Target, ubiquitin conjugating enzyme E2 A: YYRPLLIGEKRKRGTFKLTIEFTEEYPNKPPTVRFVSKMFHPNVYADGSICLDILQNRWSPTYDVSSILTSIQSLLDEPNPNSPANSQAAQLYQENKREYEKRVSAIVEQSWRDC

Starting design, a 70-residue minibinder: QFLKLLSKLGLSGVRIELELDDSGTPITVTVTRIVEDEDGNEVERRSTYDLRDYFGDDPEAARRFLRALQ

Predicted starting complex, target first:
Amino acid sequence: YYRPLLIGEKRKRGTFKLTIEFTEEYPNKPPTVRFVSKMFHPNVYADGSICLDILQNRWSPTYDVSSILTSIQSLLDEPNPNSPANSQAAQLYQENKREYEKRVSAIVEQSWRDC
Amino acid sequence: QFLKLLSKLGLSGVRIELELDDSGTPITVTVTRIVEDEDGNEVERRSTYDLRDYFGDDPEAARRFLRALQ
């Protein structure tokens, strides 16, 4: 989960928008998946695209929207150090968890205004 | 009703926009199709569904619903 960093989990939770665009090549090729909302995460590019293997070289035609969402949930909760898409987020996640958590918290708070 | 509508859409040429909470649970889904009007122009048709209206706070039901879109 892309958790708030504050202890005692508040009622105010962030919301984020994700788009999934299907082409005529689906399910033989993965759909295009992109965050529309601003994100601060080691594996999410500035344009919202996601560095995730099942959306790239490990895609399978048997995967569906649920599989994609489950993988994204896991990625948000446990960043993959082998797929850095945002070097600043990746560095903070590894070296300064407190500052990383502050940055994530600010993004969650910003998401309330984007509703 | 909603499941039938989504299962009929087919996925080619469809864009799904999901609003997720910070746990990754879908809250709303917006389906956008590109269709041709009577003049041959491409137009977008959008439908937005609040999954809380259909499934309440049950994230498993919402995920099961999205799986059924396949």
């Amino acid at each position: 989960y892309y958790r708030p960093l504050l202890i005692g989990e508040k009622r105010k939770r962030g919301t984020f928008k994700l788009t999934i665009e299907f082409t005529e090549e689906y399910p033989n090729k993965p759909p295009t998946v992109r965050f529309v909302s601003k994100m601060f995460h080691p594996n999410v590019y500035a344009d919202g695209s996601i560095c995730l293997d099942i959306l790239q070289n490990r895609w399978s035609p048997t995967y569906d929207v649920s599989s994609i969402l489950t993988s994204i949930q896991s990625l948000l909760d446990e960043p993959n150090p082998n797929s850095p898409a945002n070097s600043q987020a990746a560095q903070l996640y590894q070296e300064n968890k407190r500052e990383y958590e502050k940055r994530v918290s600010a993004i969650v708070e910003q998401s309330w205004r984007d509703c | 009703q909603f499941l039938k509508l989504l299962s009929k859409l087919g996925l080619s040429g469809v864009r799904i926009e999901l609003e997720l909470d910070d746990s990754g649970t879908p809250i709303t889904v917006t389906v956008t199709r590109i269709v041709e009007d009577e003049d041959g122009n491409e137009v977008e048709r959008r439908s937005t569904y609040d999954l809380r209206d259909y499934f309440g706070d049950d994230p498993e039901a919402a995920r099961r619903f999205l799986r059924a879109l396949q």

The binder's first strand pairs with a target strand that runs from Thr15 to Phe22. Beside it, the site takes in target loop residues such as Tyr26 and Asp64, and a helix bearing Val65, Ser66, Leu69 and Gln73. All structures and outcomes here are computed, so every verdict on binding is a prediction from a modeled interface, with no measurement behind it.

## Candidate 1

Binder Thr25 grazes target Gln73, and binder Arg67 grazes target Asp64 and Ser66. What does T25S/R67M do?

The candidate ranks level with the starting design, which remains the current lead. Ser25 hydrogen-bonds to Gln73 and Met67 makes no lasting contact, a trade that appears to matter little.

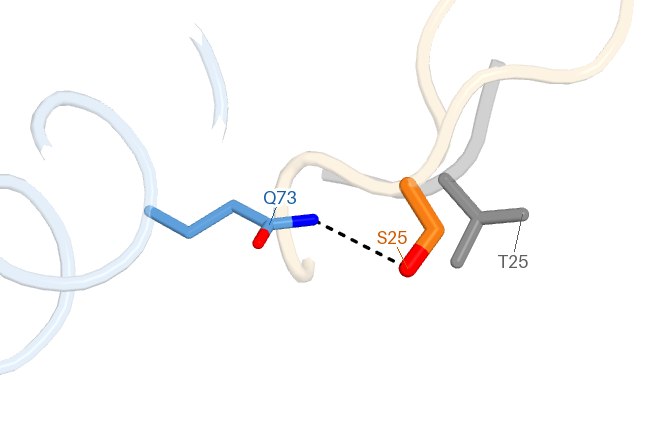
T25S near target Gln73, with the old side chain in gray, the new one in orange and target residues in blue. Throughout, dashed lines are the polar contacts of just the one model drawn; some don't hold up in repeat predictions, and the text doesn't count them.

## Candidate 2

Binder Val14 pairs its backbone with target Phe22, while binder Ser23 touches target Tyr1 and Gln73. How does V14A/S23H fare?

Predicted binding is essentially unchanged. Ala14 keeps the pairing, which needs no particular side chain. His23 adds a hydrogen bond to target Arg3, perhaps offset by contacts lost at binder Ser12 and Gly24.

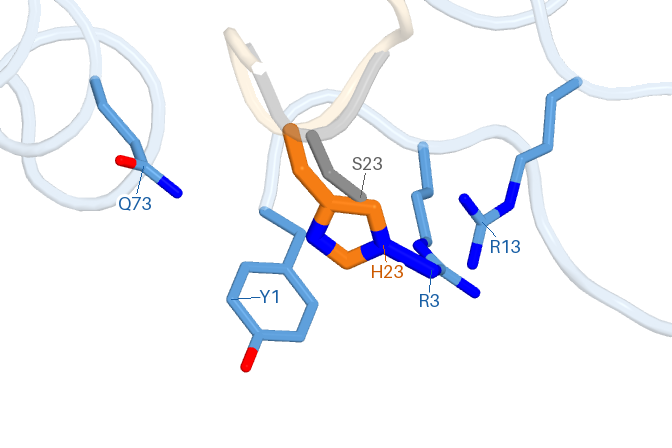
S23H with target Tyr1, Arg3, Arg13 and Gln73.

## Candidate 3

Binder Leu18 rests on target Leu69, binder Asp22 bonds with the backbone of target Tyr2 and Gly14, and binder Gln70 hydrogen-bonds to target Tyr26. Does L18M/D22W/Q70E change the ranking?

Not appreciably. Met18 behaves like leucine, and Trp22 spreads across target residues including Phe16, Met39 and Val108. Glu70 lets go of the target, which may cancel any benefit from the large ring.

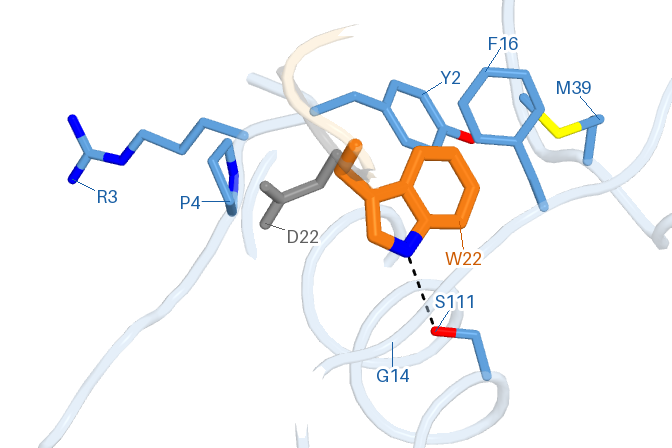
D22W among target Tyr2, Gly14, Phe16, Met39 and Ser111.

## Candidate 4

Binder Ile16 and Leu20 belong to the paired strand and lean on target Phe22 and Leu18, respectively. Binder Arg63 hydrogen-bonds to target Gln73. What follows from I16Q/L20N/R63L?

A far weaker binder is expected, and no reliable bound arrangement emerges. Polar amides probably suit this hydrophobic surface poorly, though losing Arg63 could contribute.

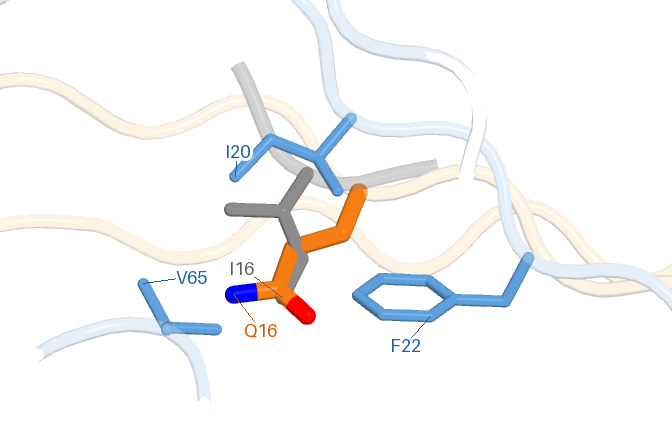
I16Q beside target Ile20, Phe22 and Val65.

## Candidate 5

Binder Leu11 nestles against target Phe22 and Tyr26, binder Glu17 and Glu19 touch target Thr19 and Thr15, and binder Asp22 makes backbone bonds. Where does L11F/E17K/E19Q/D22P rank?

It ranks far worse, and its placement on the target is uncertain. Proline cannot donate a backbone hydrogen bond and phenylalanine may crowd its site, but no substitution can be singled out.

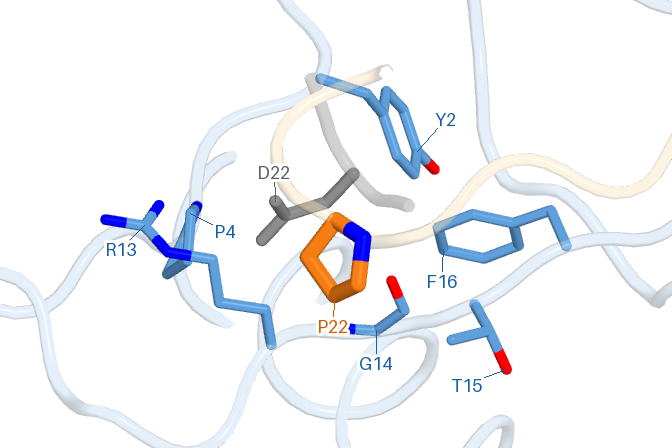
D22P, laid onto the earlier design's pose, near target Tyr2, Gly14, Thr15 and Phe16.

## Candidate 6

Binder Ser12 touches target Glu24, while binder Val14 and Leu18 pair with the target strand, the latter also reaching target Leu69. What comes of S12A/V14A/L18V?

The set is predicted to improve binding and becomes the current lead. Val18 retains Leu69 and adds side-chain contact with target Leu18, while binder Gly13 gains a backbone bond to target Thr23. Valine favors strands and may help the sheets fit together, although it is not tested alone.

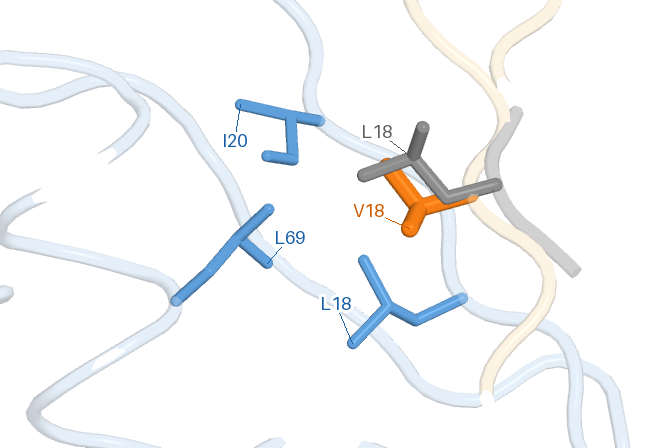
L18V with target Leu18, Ile20 and Leu69.

## Candidate 7

Binder Gly13 pairs with target Phe22 and Thr23. Binder Ile16, Leu66 and Gln70 meet target Phe22, Leu69 and Tyr26, respectively. How does G13R/I16T/L66N/Q70L compare?

It is far inferior by the score, with no dependable pose. As in candidate 4, position 16 turns more polar, which may weaken hydrophobic packing, but the other substitutions could also be responsible.

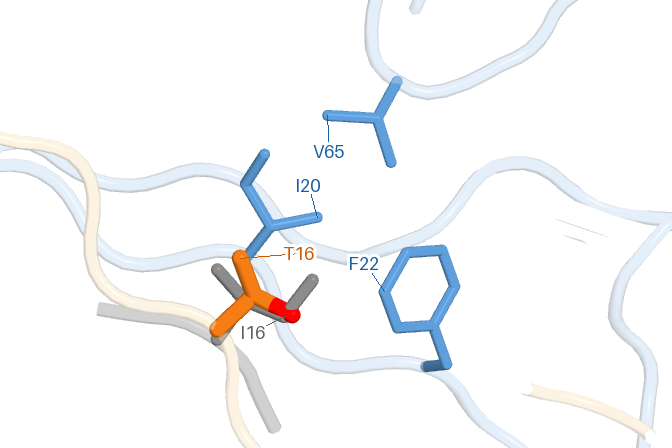
I16T near target Ile20, Phe22 and Val65.

## Candidate 8

Binder Lys4 and Gly10 have no stable target contacts, whereas binder Ser23 and Thr25 hydrogen-bond to target Gln73. What is the effect of K4E/G10P/S23R/T25R?

A stronger binder is expected, and this candidate takes over as the current lead. Glu4 and Pro10 stay clear of the target, and both arginines only brush Gln73. Binder Leu20, however, gains a backbone bond to target Thr15 and contact with target Leu18. The benefit may be indirect, through a better seated strand.

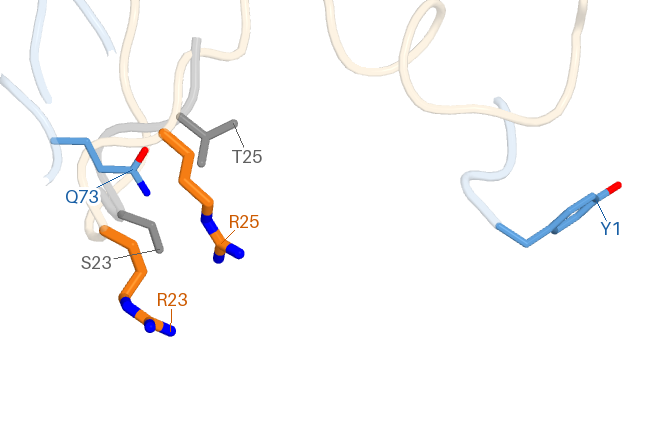
S23R and T25R with target Tyr1 and Gln73.

## Candidate 9

Binder Leu3 touches target Ser66, binder Gly13 pairs with the target strand, binder Asp22 meets target Thr15 and Val108, and binder Asp50 forms a salt bridge with target Arg11. Does L3S/G13I/D22S/D50E move the prediction?

Hardly, though the binder shifts. Ser3 and Glu50 disengage, Ser22 keeps Val108, and Ile13 swaps backbone pairing for packing against target Phe22. New contacts from binder Ile16 and Leu66 to the target helix may compensate.

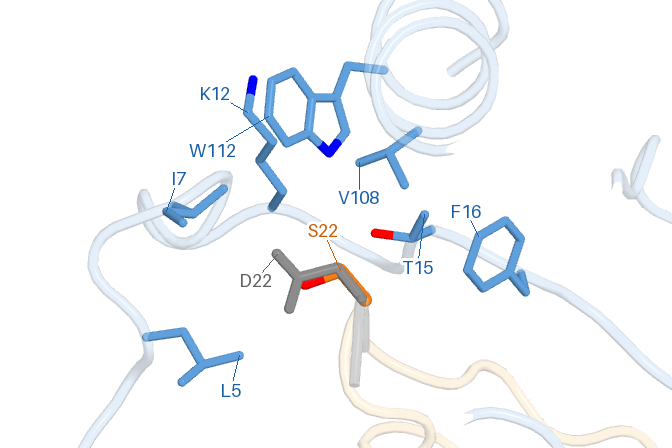
D22S among target Leu5, Thr15, Phe16, Val108 and Trp112.

## Candidate 10

Binder Asp22 contacts target Thr15 and Val108, and binder Asp53 forms a salt bridge with target Arg11. What happens with D22A/D53E?

The score stays about the same. Ala22 preserves the backbone bond to Thr15, suggesting that the acid is dispensable. Glu53 loses Arg11, while a salt bridge appears between binder Glu19 and target Lys17.

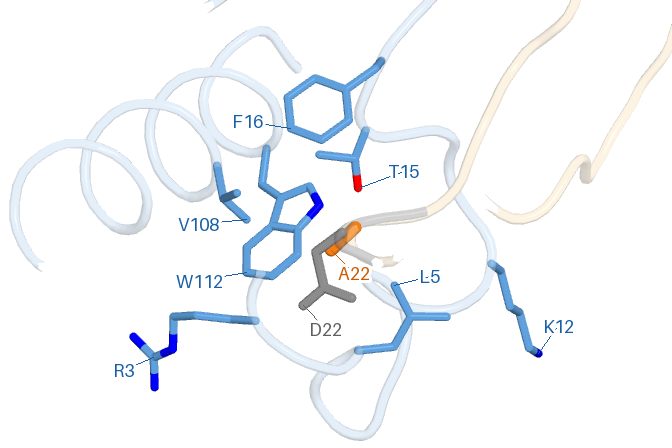
D22A near target Leu5, Thr15, Phe16 and Val108.

## Candidate 11

Binder Arg15 lies against target Glu21, and binder Asp57 has no regular partner on the target. How does R15H/D57N rank?

It roughly ties with the current lead. His15 hydrogen-bonds to Glu21 and touches target Thr19, while Asn57 remains unengaged. Either polar side chain seems to serve at position 15.

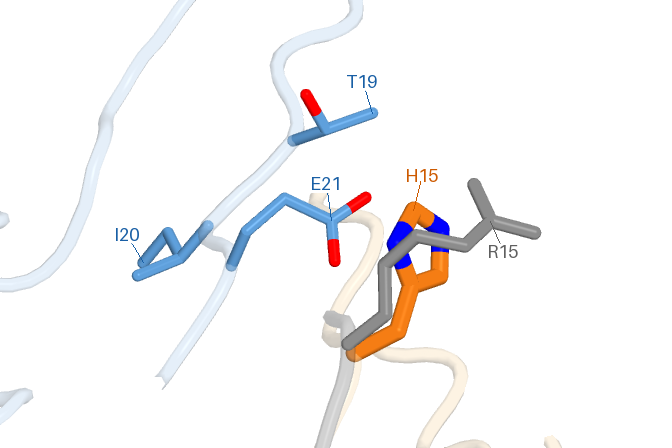
R15H with target Thr19, Ile20 and Glu21.

## Candidate 12

Binder Leu11 sits against target Phe22 and Tyr26, and binder Glu19 touches target Gly14. What does L11K/E19I bring?

The pair is predicted to impair binding. The pose shifts, with Ile19 meeting target Thr15 and Lys17, and Lys11 only skimming Phe22. A charged side chain is probably a poor replacement for leucine against aromatic rings.

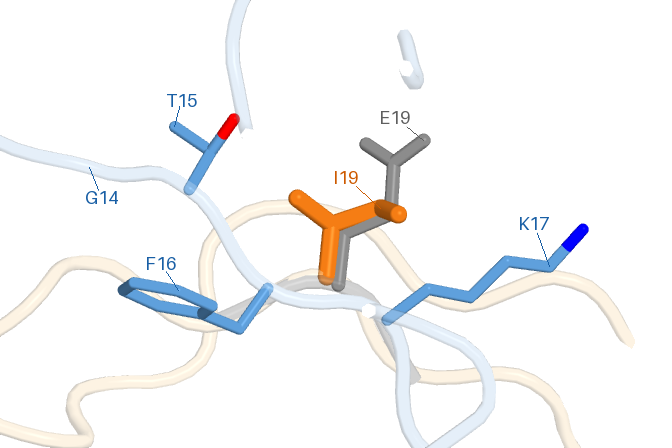
E19I beside target Gly14, Thr15, Phe16 and Lys17.

## Candidate 13

Neither binder Leu5 nor Ser47 holds a contact with the target. What is the result of L5F/S47A?

The candidate is superior by the score and is now the current lead. Both new residues remain off the interface. Binder Ile27 picks up target Arg13 as binder Asp22 loses its bond to target Thr15, so the contacts offer no clear explanation.

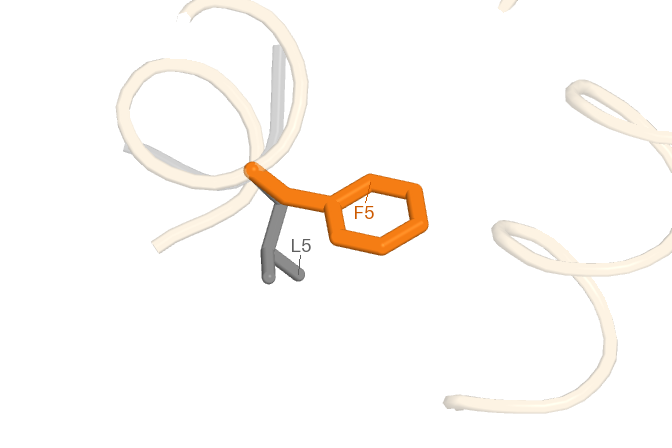
L5F, with no target residue close enough to be drawn.

## Candidate 14

Binder Asp22 rests against target Thr15 and Val108, and binder Phe55 against target Leu6. Where does D22A/F55D land?

It ranks better and is carried forward as the current lead. Ala22 touches target Tyr2 and regains the backbone bond to Thr15, while Asp55 leaves the target. Binder Leu6 and Arg52 now reach target Val65 and Lys12. Since D22A brings no net gain in candidate 10, its partner substitution or the changed background may matter.

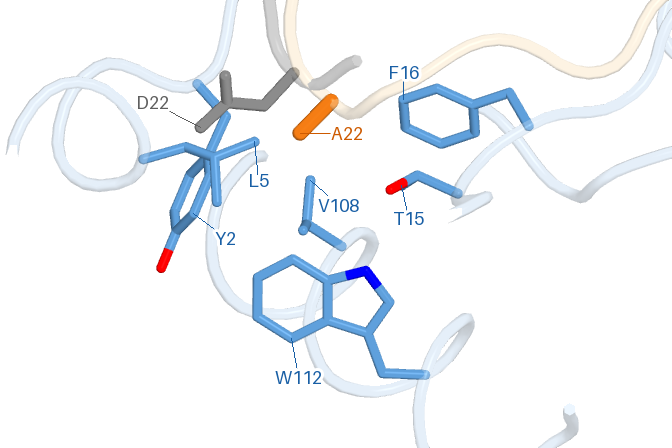
D22A with target Tyr2, Leu5, Thr15, Phe16 and Val108.

## Candidate 15

Binder Leu3 lies on target Ser66 and Leu69, and binder Ala14 pairs with target Phe22. How does L3A/A14M turn out?

It is expected to be a much weaker binder. Met14 keeps the pairing, but Ala3 barely reaches the target helix, and binder Ser7 loses its packing on target Asp64. Lost helix packing is a plausible cause, yet candidate 9 tolerates L3S in another setting, so bulk at position 14 is also suspect.

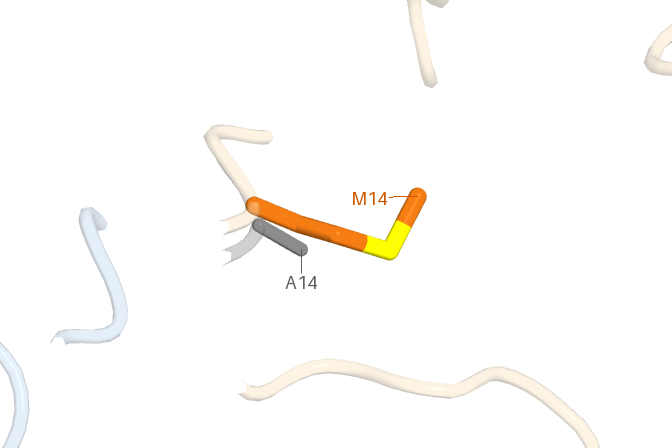
A14M, with no target residue near enough to be drawn.

## Candidate 16

Binder Glu19 brushes target Gly14 and Phe16, while binder Leu20 fits against target Phe16, Leu18 and Phe35. What does the score make of E19I/L20D?

The pair is predicted to impair binding severely. Ile19 makes only glancing contacts, and Asp20 keeps backbone pairing with Phe16 but loses the hydrophobic packing. A charge facing this nonpolar patch is the likely cost, although E19I also features in unfavorable candidate 12.

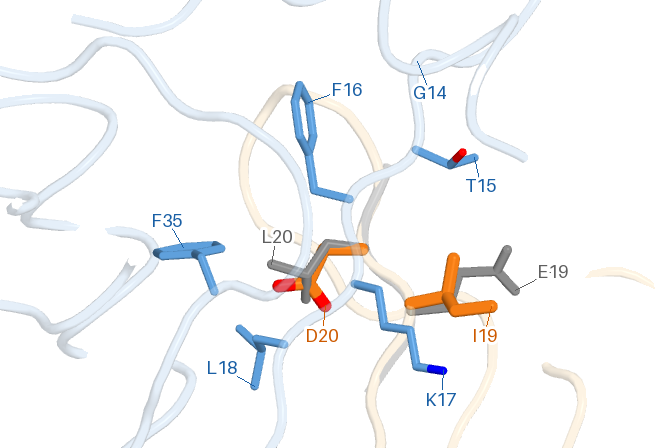
L20D and E19I with target Thr15, Phe16, Lys17, Leu18 and Phe35.

## Candidate 17

Binder Ala14 pairs with target Phe22, binder Arg23 skims target Tyr1, Tyr2, Gln73 and Asp77, and binder Ile27 touches target Lys12. What about A14L/R23L/I27R?

This candidate ranks worse. Leu14 keeps the pairing and Leu23 finds target Arg3 and Leu6, but Arg27 disengages, possibly repelled by Lys12. Binder Arg15 also loses its salt bridge to target Glu21, and binder Leu20 loosens its hold, hinting at a disturbed strand.

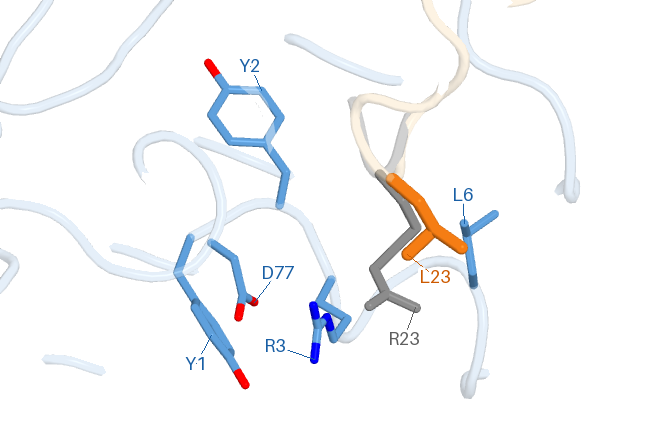
R23L among target Tyr1, Tyr2, Arg3, Leu6 and Asp77.

## The final design

Candidate 14 is the best overall, with a confidently modeled interface and a far better ranking than the start. It carries K4E/L5F/G10P/S12A/V14A/L18V/D22A/S23R/T25R/S47A/F55D.

Final sequence: QFLEFLSKLPLAGARIEVELDARGRPITVTVTRIVEDEDGNEVERRATYDLRDYDGDDPEAARRFLRALQ

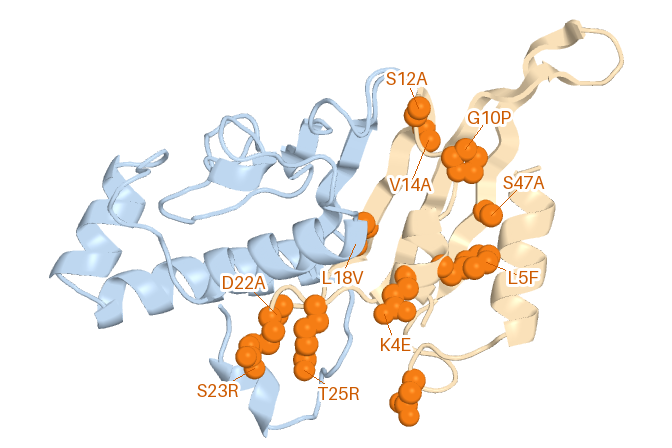
The final complex, with the target in pale blue, the binder in pale orange and side chains that differ from the start as orange spheres.

The predictions favor a binder strand, from Gly13 to Leu20, that pairs along target Thr15 to Thr23 and presents hydrophobic side chains. Binder Leu11 covers target Phe22 and Tyr26, and binder Ile16 joins it on Phe22. Binder Val18 meets target Leu18 and Leu69, and binder Leu20 sits on target Phe16, Leu18 and Phe35. Alongside, binder Leu3, Leu6 and Ser7 engage the target from Asp64 to Leu69.

Arginine or histidine suits binder position 15, opposite target Glu21, and alanine suffices at 14 and 22. The hydrogen bonds to target Gln73 and salt bridges to target Arg11 appear expendable. The predictions argue against polar or charged residues at binder positions 11, 16 and 20, and more tentatively against long side chains at 14 or proline at 22. Each of these lessons comes from substitutions made in combination.